Nanobody replacements against a papain-family peptidase domain

The target was a peptidase C1A papain C-terminal domain-containing protein from Chordata.

Target sequence: MEQAFAYIKDNGGIDTEECYPYRAEVLQRAVGTIGPISVSIDASLASFRHYSHGVYDDPKCSPIKENHGVLAVGYGSSNGSDYWLVKNSWGTEWGMEGYIMMSRNKHNHCGIATAAVYPVV

Starting nanobody, numbered sequentially: QVQLQESGGGLEQAGDSLRLSCAASGLTSSIFARGWFRQAPGKEREFVAYIDPDGSNTYYTNSVKGRFTISRDNAKNTVYLQMNSLKPEDTAVYYCARFVYVRPSTSPEEYDYWGQGTQVTVSS

Predicted starting complex, target first:
């Protein structure tokens, strides 16, 4: 099994929708085989800042803004909603013990699959 | 904040069955993987079984395959270890542990929270 994966980078805004299913599939495999994967997301919305539980899905969250670095540590489904399990850096009092479920397979919600950085070791 | 509590240990005869439970506290207990480990007197803690967050993937150490089954009830925040066809070699303190990644791990140092353990004793 490969210990390192290629860096996934956003090529700009115009045609990124066609690349998102591939990026999401690569990210899902990486998370399921390596464990934690560094990603960048749009965390600028008040709904994100005040997140407490459930699958986060705010249609205003940008698939192309990258303003906050976090760790994608897992994935799953809850009541038919696919999610990424993400560890935030805002302490254990934020969200679910410092974690957030972010919508997965939904137009690269908050840009999570755009610029994943895989640990080599 | 996160607490894991094992229960269901006891004294059994070889060939008997026993079911261990691991109840977890906290809002996040259902989104993390769980593992069972055991430690016999004078030995290192060893991996027994793993279950991922939704229960779809499980993994077992070879000596328990076909005899032990790990399962979970996420509505109750509880993971179970069904132990059939017990052998004296299964005698140990059994520990429940939490793992934050979806990939299996047999390495105890990768688990971040542990229960206090429950004793299982199997006599011949």
């Amino acid at each position: 099994m490969e210990q390192a994966f290629a860096y996934i980078k956003d090529n700009g805004g115009i045609d990124t929708e066609e690349c998102y299913p591939y990026r999401a599939e690569v990210l899902q495999r990486a998370v399921g085989t390596i464990g934690p994967i560094s990603v960048s997301i749009d965390a600028s919305l008040a709904s994100f800042r005040h997140y407490s539980h459930g699958v986060y899905d705010d249609p205003k969250c940008s698939p192309i803004k990258e303003n906050h670095g976090v760790l994608a540590v897992g994935y799953g489904s809850s009541n038919g909603s696919d999610y990424w399990l993400v560890k935030n850096s805002w302490g254990t009092e934020w969200g679910m013990e410092g974690y957030i479920m972010m919508s997965r397979n939904k137009h690269n919600h908050c840009g999570i699959a755009t610029a994943a950085v895989y640990p080599v070791v | 904040q996160v607490q894991l509590q094992e229960s269901g240990g006891g004294l059994e005869q070889a060939g008997d069955s026993l079911r261990l439970s691991c109840a977890a506290s906290g809002l996040t207990s259902s989104i993390f993987a769980r593992g069972w480990f055991r430690q016999a007197p004078g030995k290192e803690r060893e991996f027994v079984a793993y279950i991922d967050p939704d229960g779809s993937n499980t993994y077992y150490t070879n000596s328990v395959k076909g005899r032990f089954t790990i399962s979970r009830d996420n509505a109750k925040n509880t993971v179970y270890l069904q132990m059939n066809s017990l052998k004296p070699e299964d005698t140990a303190v059994y520990y429940c542990a939490r793992f934050v990644y979806v990939r299996p791990s047999t390495s105890p140092e990768e688990y971040d929270y542990w229960g206090q353990g429950t004793q299982v004793t199997v006599s011949s």

Every structure and every effect on binding described here was computed, and none was measured.

1. The first round made the replacements V100A+R103P in CDR3. Binder Val100 only grazed target Val73, Leu85 and Tyr99, while binder Arg103 lay against target Thr33 and Ile34, hydrogen bonding to the latter's backbone. Predicted binding was reduced, and the starting nanobody remained the working design. The variant could not be placed reliably. Proline cannot supply arginine's hydrogen bond and may also have bent the loop.

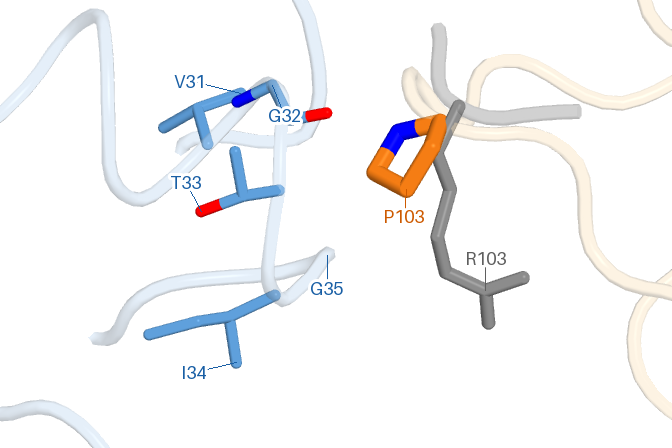
R103P, with the old side chain in gray and the new in orange, beside target Val31 to Gly35 in blue. The close-ups each come from a single predicted structure, whose polar contacts are dashed; the discussion ignores those that don't recur across predictions.

2. T28K+F32W changed CDR1, where Thr28 touched target Met96 and hydrogen bonded to target Glu97, and binder Phe32 rested on target Leu85 and Tyr99. The pair was predicted to weaken binding and was dropped. No dependable pose emerged. Lysine might have paired with the glutamate, but either larger side chain could have been hard to accommodate.

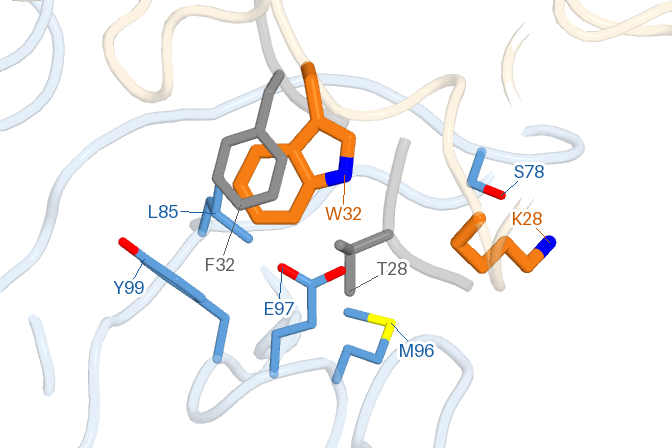
T28K+F32W with target Leu85, Met96, Glu97 and Tyr99.

3. V100M+Y101V altered the lightly engaged Val100 of CDR3 and its neighbour Tyr101, which covered target Gly35, Pro36 and Val73. The modelled interaction got weaker, so neither replacement was kept. With the variant's placement uncertain, crowding by methionine and loss of the aromatic surface were both possible causes.

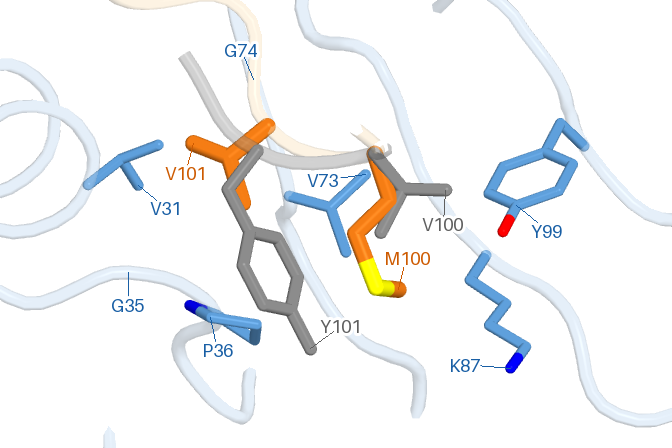
V100M+Y101V with target Gly35, Pro36, Val73 and Tyr99.

4. R98E+V100I again changed binder Val100, together with CDR3 Arg98, which formed a salt bridge with target Glu97. This was predicted to be very harmful and was discarded. There was no trustworthy pose to inspect. Putting an acid opposite an acid seemed a likelier cause than the conservative move to isoleucine, although the two were not tested apart.

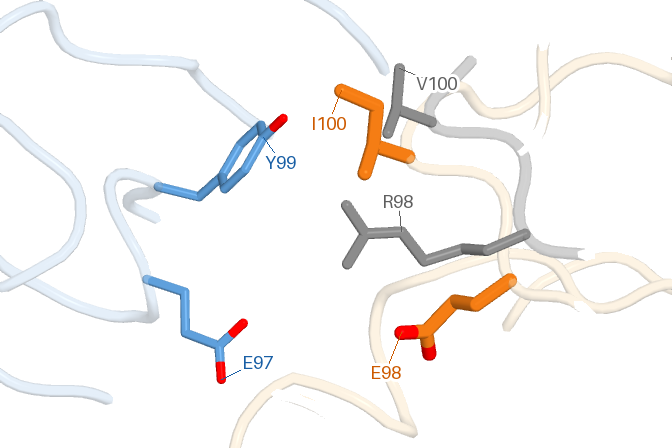
R98E+V100I with target Glu97 and Tyr99.

5. I31K+F32R replaced two CDR1 residues that both contacted target Leu85, with the phenylalanine also reaching target Tyr99. Predicted binding was greatly reduced, leaving the working design as it was. The variant found no convincing position, plausibly because two positive charges now faced a largely hydrophobic patch.

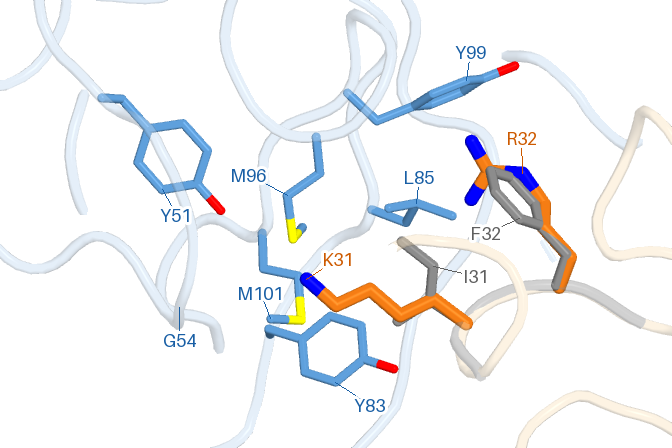
I31K+F32R, laid onto the earlier design's pose, with target Tyr83, Leu85, Met96, Tyr99 and Met101.

6. G26D+F32L changed CDR1 Gly26, which had no lasting target contact, and binder Phe32, still seated on target Leu85 and Tyr99. The pair was predicted to strengthen binding and entered the working design. Binder Leu32 only brushed target Leu85, and binder Asp26 sat near the like charge of target Glu97, so their own contacts did not explain the gain. Elsewhere, binder Leu27 and Ile31 reached target Met96 and binder Asp54 hydrogen bonded to the target's Ser77 backbone, while binder Thr28 lost its hydrogen bond. The loop may have settled into a better overall fit.

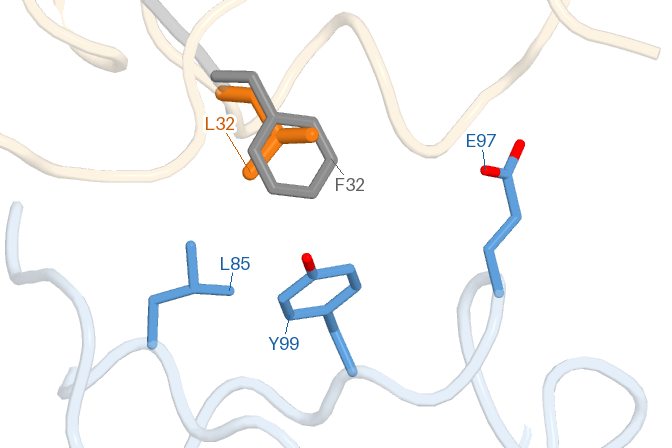
F32L with target Leu85, Glu97 and Tyr99.

7. In CDR3, F99R+V102T replaced Phe99, which had no consistent partner, and Val102, which touched target Val31, Gly74 and Tyr75. Predicted binding improved, and both were carried forward. Binder Thr102 stayed against target Gly74 and Tyr75, made a backbone-to-backbone hydrogen bond with target Val73 and bonded to the Tyr75 backbone. Binder Ile31 traded its contact with target Leu85 for a backbone hydrogen bond to target Tyr83, and binder Val100 closed onto target Val73. Threonine's valine-like shape and added hydroxyl probably suited this strand, though binder Arg99, also without a partner, could have helped indirectly.

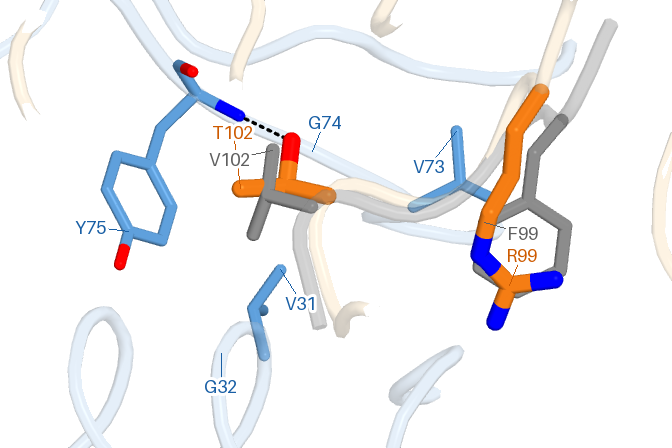
F99R+V102T with target Val31, Gly32 and Val73 to Tyr75.

8. L32F+T102R exchanged binder Leu32, in faint contact with target Leu85, and binder Thr102, bonded along the target's Val73 to Tyr75 strand. The modelled interaction got much weaker, and the pair was set aside. Phenylalanine recovered target Leu85 and Tyr99, and arginine kept the strand hydrogen bonds while shifting from target Gly74 to Gly32. However, binder Leu27, Thr28 and Ile31 lost their respective links to target Met96, Glu97 and Tyr83, although the isoleucine regained target Leu85. Added bulk at either site may have displaced CDR1.

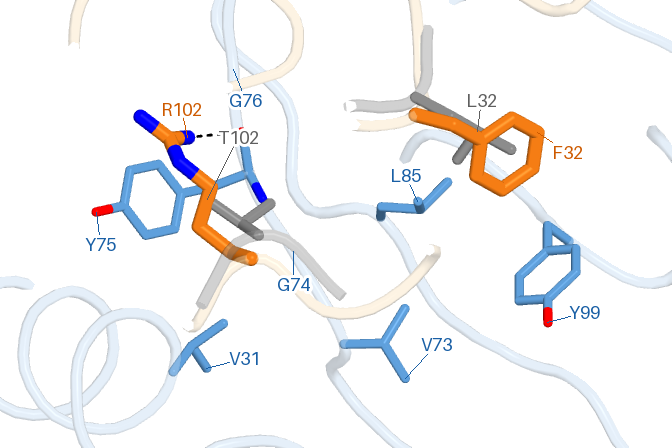
L32F+T102R with target Val73 to Gly76, Leu85 and Tyr99.

9. L32Y+P53S involved two lightly engaged binder residues, Leu32 beside target Leu85 and CDR2 Pro53 beside target Tyr75 and Tyr83. The combination was predicted to diminish binding and was not retained. The tyrosine hydrogen bonded to target Glu97 and the serine to target Tyr83, but binder Leu27, Thr28 and Val100 came away from target Met96, Glu97 and Val73, respectively. The new polar contacts apparently did not repay the lost packing.

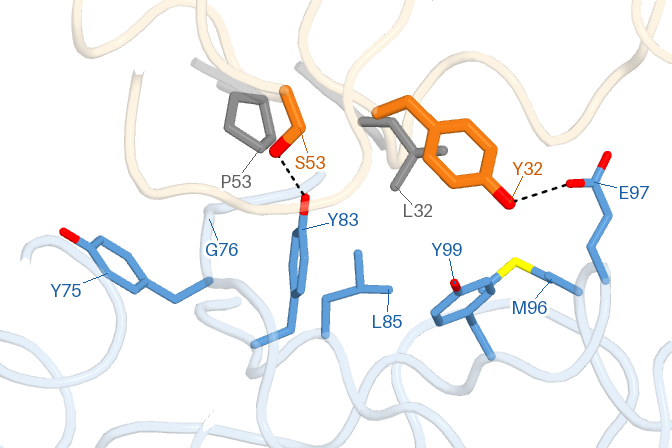
L32Y+P53S with target Tyr75, Tyr83, Leu85 and Glu97.

10. D26G+R103Y removed the CDR1 acid near target Glu97 and replaced binder Arg103, which stretched along target Gly32 to Gly35 and bonded to the Ile34 backbone. Predicted binding was sharply reduced, and the working design stood. No reliable pose was obtained. Any relief of charge repulsion may have been outweighed by losing arginine's fit at the helix end, or by glycine loosening CDR1.

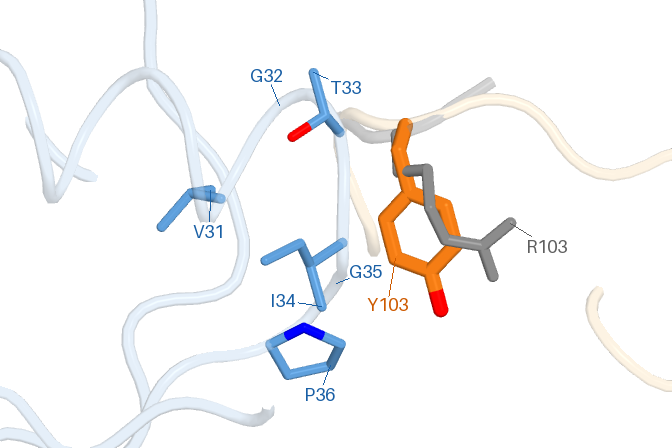
R103Y with target Val31 to Pro36.

11. T28R+V100R put arginines in place of binder Thr28, which touched target Met96 and Glu97, and binder Val100, which touched target Val73 and Tyr99. They were predicted to be strongly harmful and were left out. The complex could not be modelled with confidence, but a long charged side chain seemed ill suited to the valine's hydrophobic surroundings, and position 28 may have added to the cost.

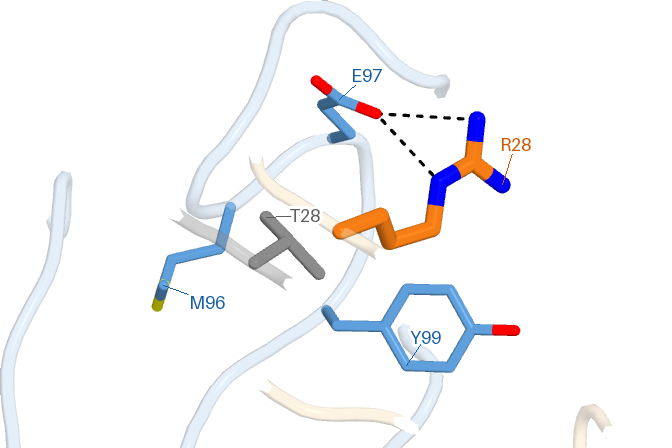
T28R with target Met96, Glu97 and Tyr99.

12. L27I+T28R changed adjacent CDR1 residues, Leu27 lying on target His53 and Met96, and Thr28 on target Met96 and Glu97. The pair was predicted to weaken binding greatly and was dropped. Binder Arg28 preserved the threonine's contacts and added a salt bridge to target Glu97, whereas binder Ile27 made no lasting contact. Isoleucine's different branching may have cost important packing, or arginine may have fitted poorly despite its charge partner.

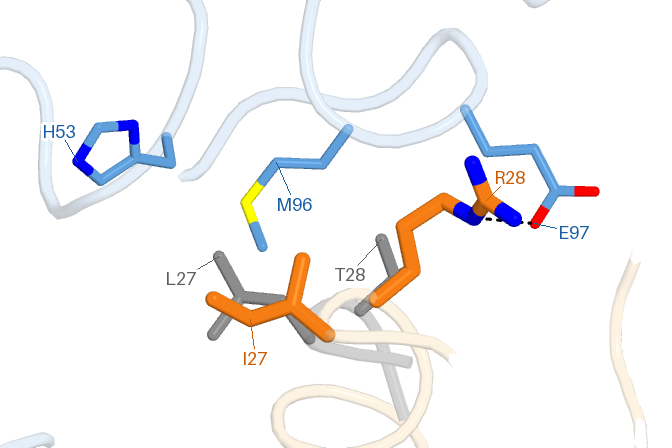
L27I+T28R with target His53, Met96 and Glu97.

13. I31L+R103K replaced binder Ile31, which contacted target Met96 and Met101 and bonded through its backbone to target Tyr83, and binder Arg103, lying along target Gly32 to Gly35. The modelled interaction got far weaker, and neither was adopted. Both new side chains kept the same packing partners, but the hydrogen bonds to target Tyr83 and Ile34 vanished. Binder Leu27 and Val100 also lost target Met96 and Val73, respectively. Exact shape and hydrogen-bond geometry seemed to matter beyond hydrophobicity and charge.

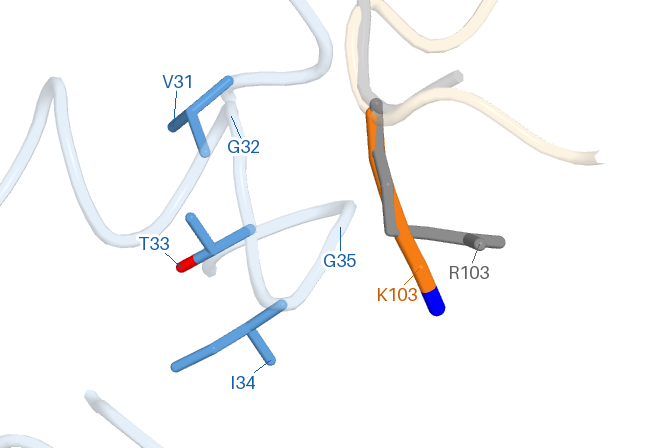
R103K with target Val31 to Gly35.

14. T28M+P53S changed binder Thr28, against target Met96 and Glu97, and binder Pro53, which skimmed target Tyr75 and Tyr83. This round was predicted to boost binding, and both replacements joined the working design. Binder Met28 spanned target Leu85, Met96, Glu97 and Tyr99, and binder Ser53 hydrogen bonded to the target's Tyr75 backbone. Binder Asp54 lost its bond to target Ser77, and binder Val100 left target Val73. Methionine plausibly filled hydrophobic space once covered by binder Phe32, though its share could not be separated from the serine's.

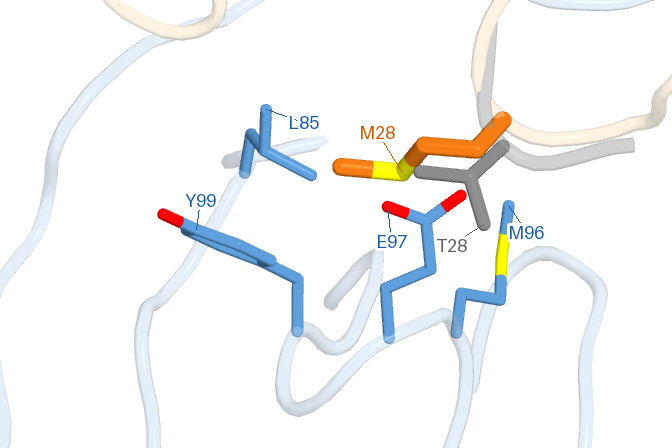
T28M with target Leu85, Met96, Glu97 and Tyr99.

15. I31F+T102M replaced binder Ile31, now resting on target Met101, and binder Thr102, on the target's Val73 to Tyr75 strand. Predicted binding was much reduced, so the working design did not change. The phenylalanine added contacts with target Ser78 and Tyr83, but the methionine lacked the hydrogen bond to target Tyr75, and binder Leu27 lost target His53. The larger side chains may have pushed the loops out of position.

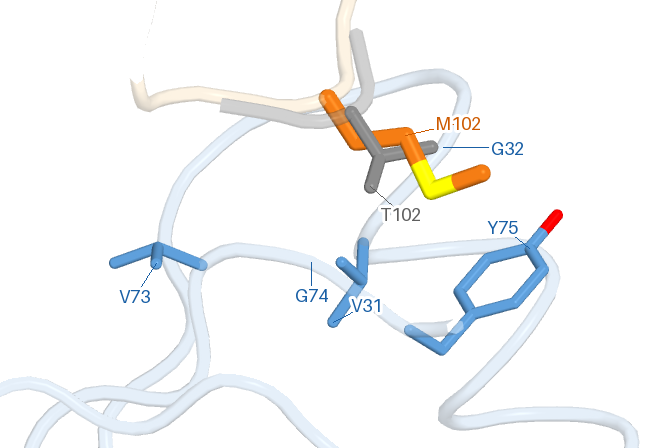
T102M with target Val31, Gly32 and Val73 to Tyr75.

16. Y101V+T102I altered binder Tyr101, which lay over target Pro36 and Val73, and its strand-bound neighbour Thr102. Predicted binding was essentially unchanged, and the working design was kept. Binder Val101 held only target Pro36. Binder Ile102 kept the strand packing and the backbone bond to target Val73, gaining target Val31 but losing the bond to Tyr75. Neither the ring nor the threonine hydroxyl appeared indispensable, perhaps because isoleucine shares threonine's beta-branched shape and offered compensating contact.

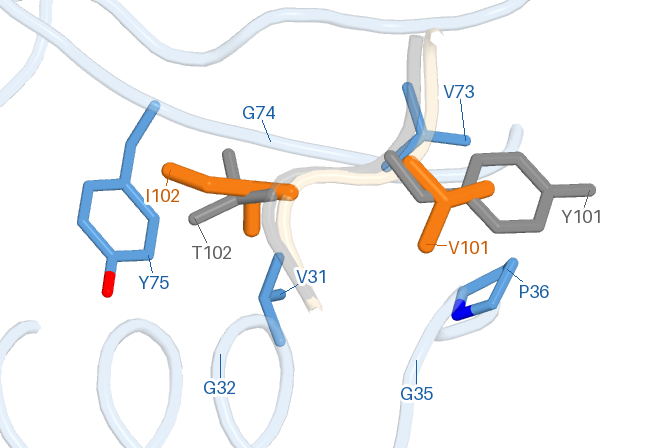
Y101V+T102I with target Val31, Pro36 and Val73 to Tyr75.

17. T102S+R103F replaced binder Thr102, hydrogen bonded to the backbone of target Val73 and Tyr75, and binder Arg103, bonded to that of target Ile34. The pair was predicted to be very harmful and was discarded. Serine held on to target Tyr75 but lost Val73 and Gly74, while phenylalanine lost target Thr33 and the Ile34 hydrogen bond. Binder Val100 regained target Val73, which apparently could not offset the looser hold on the target's backbone.

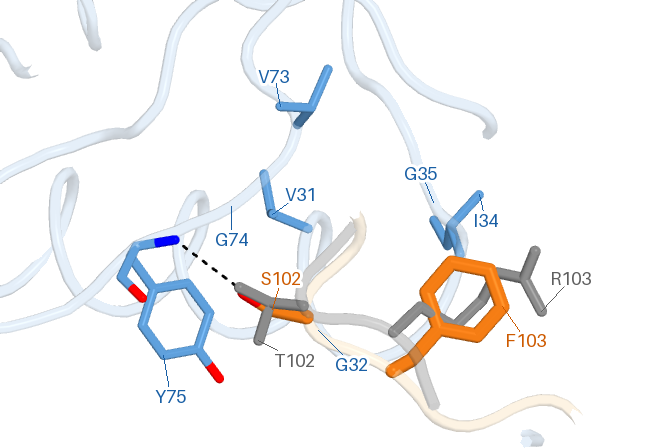
T102S+R103F with target Gly32, Ile34, Gly35 and Val73 to Tyr75.

The best design came from round 14 and carried G26D+T28M+F32L+P53S+F99R+V102T. Its predicted binding was greatly improved over the start, and its interface was modelled with confidence.

Final sequence: QVQLQESGGGLEQAGDSLRLSCAASDLMSSILARGWFRQAPGKEREFVAYIDSDGSNTYYTNSVKGRFTISRDNAKNTVYLQMNSLKPEDTAVYYCARRVYTRPSTSPEEYDYWGQGTQVTVSS

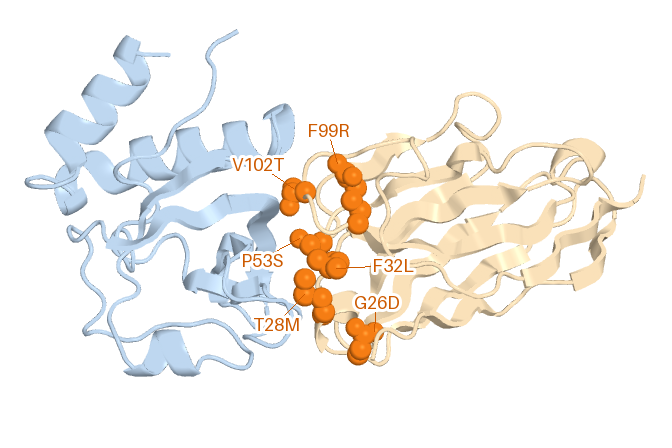
The whole final complex, with the target in pale blue, the binder in pale orange and the side chains that differ from the start as orange spheres.

Because replacements always came in pairs, the preferences at single positions remained inferences. In CDR3, the predictions favored a beta-branched residue at 102, threonine or isoleucine, bonded backbone to backbone with target Val73. They also favored binder Arg103 at the target's Ile34 helix end, binder Arg98 opposite target Glu97, and binder Val100 beside target Tyr99. Position 101, over target Pro36, accepted tyrosine or, alongside binder Ile102, valine.

In CDR1, the predictions favored well-fitted hydrophobic side chains: binder Leu27 on target His53 and Met96, binder Met28 reaching target Leu85 and Tyr99, binder Ile31 on target Met101, and leucine rather than an aromatic ring at 32. Serine at CDR2 position 53 offered a hydrogen bond but appeared in both a gain and a loss, and the roles of binder Asp26 and Arg99 were unexplained. The predictions disfavored pairs that replaced either binder Arg98 or Arg103, put positive charge at 28, 31, 32 or 100, or put serine, methionine or arginine at 102. A new salt bridge or hydrogen bond did not by itself ensure better predicted binding, especially when binder Leu27 lost its packing.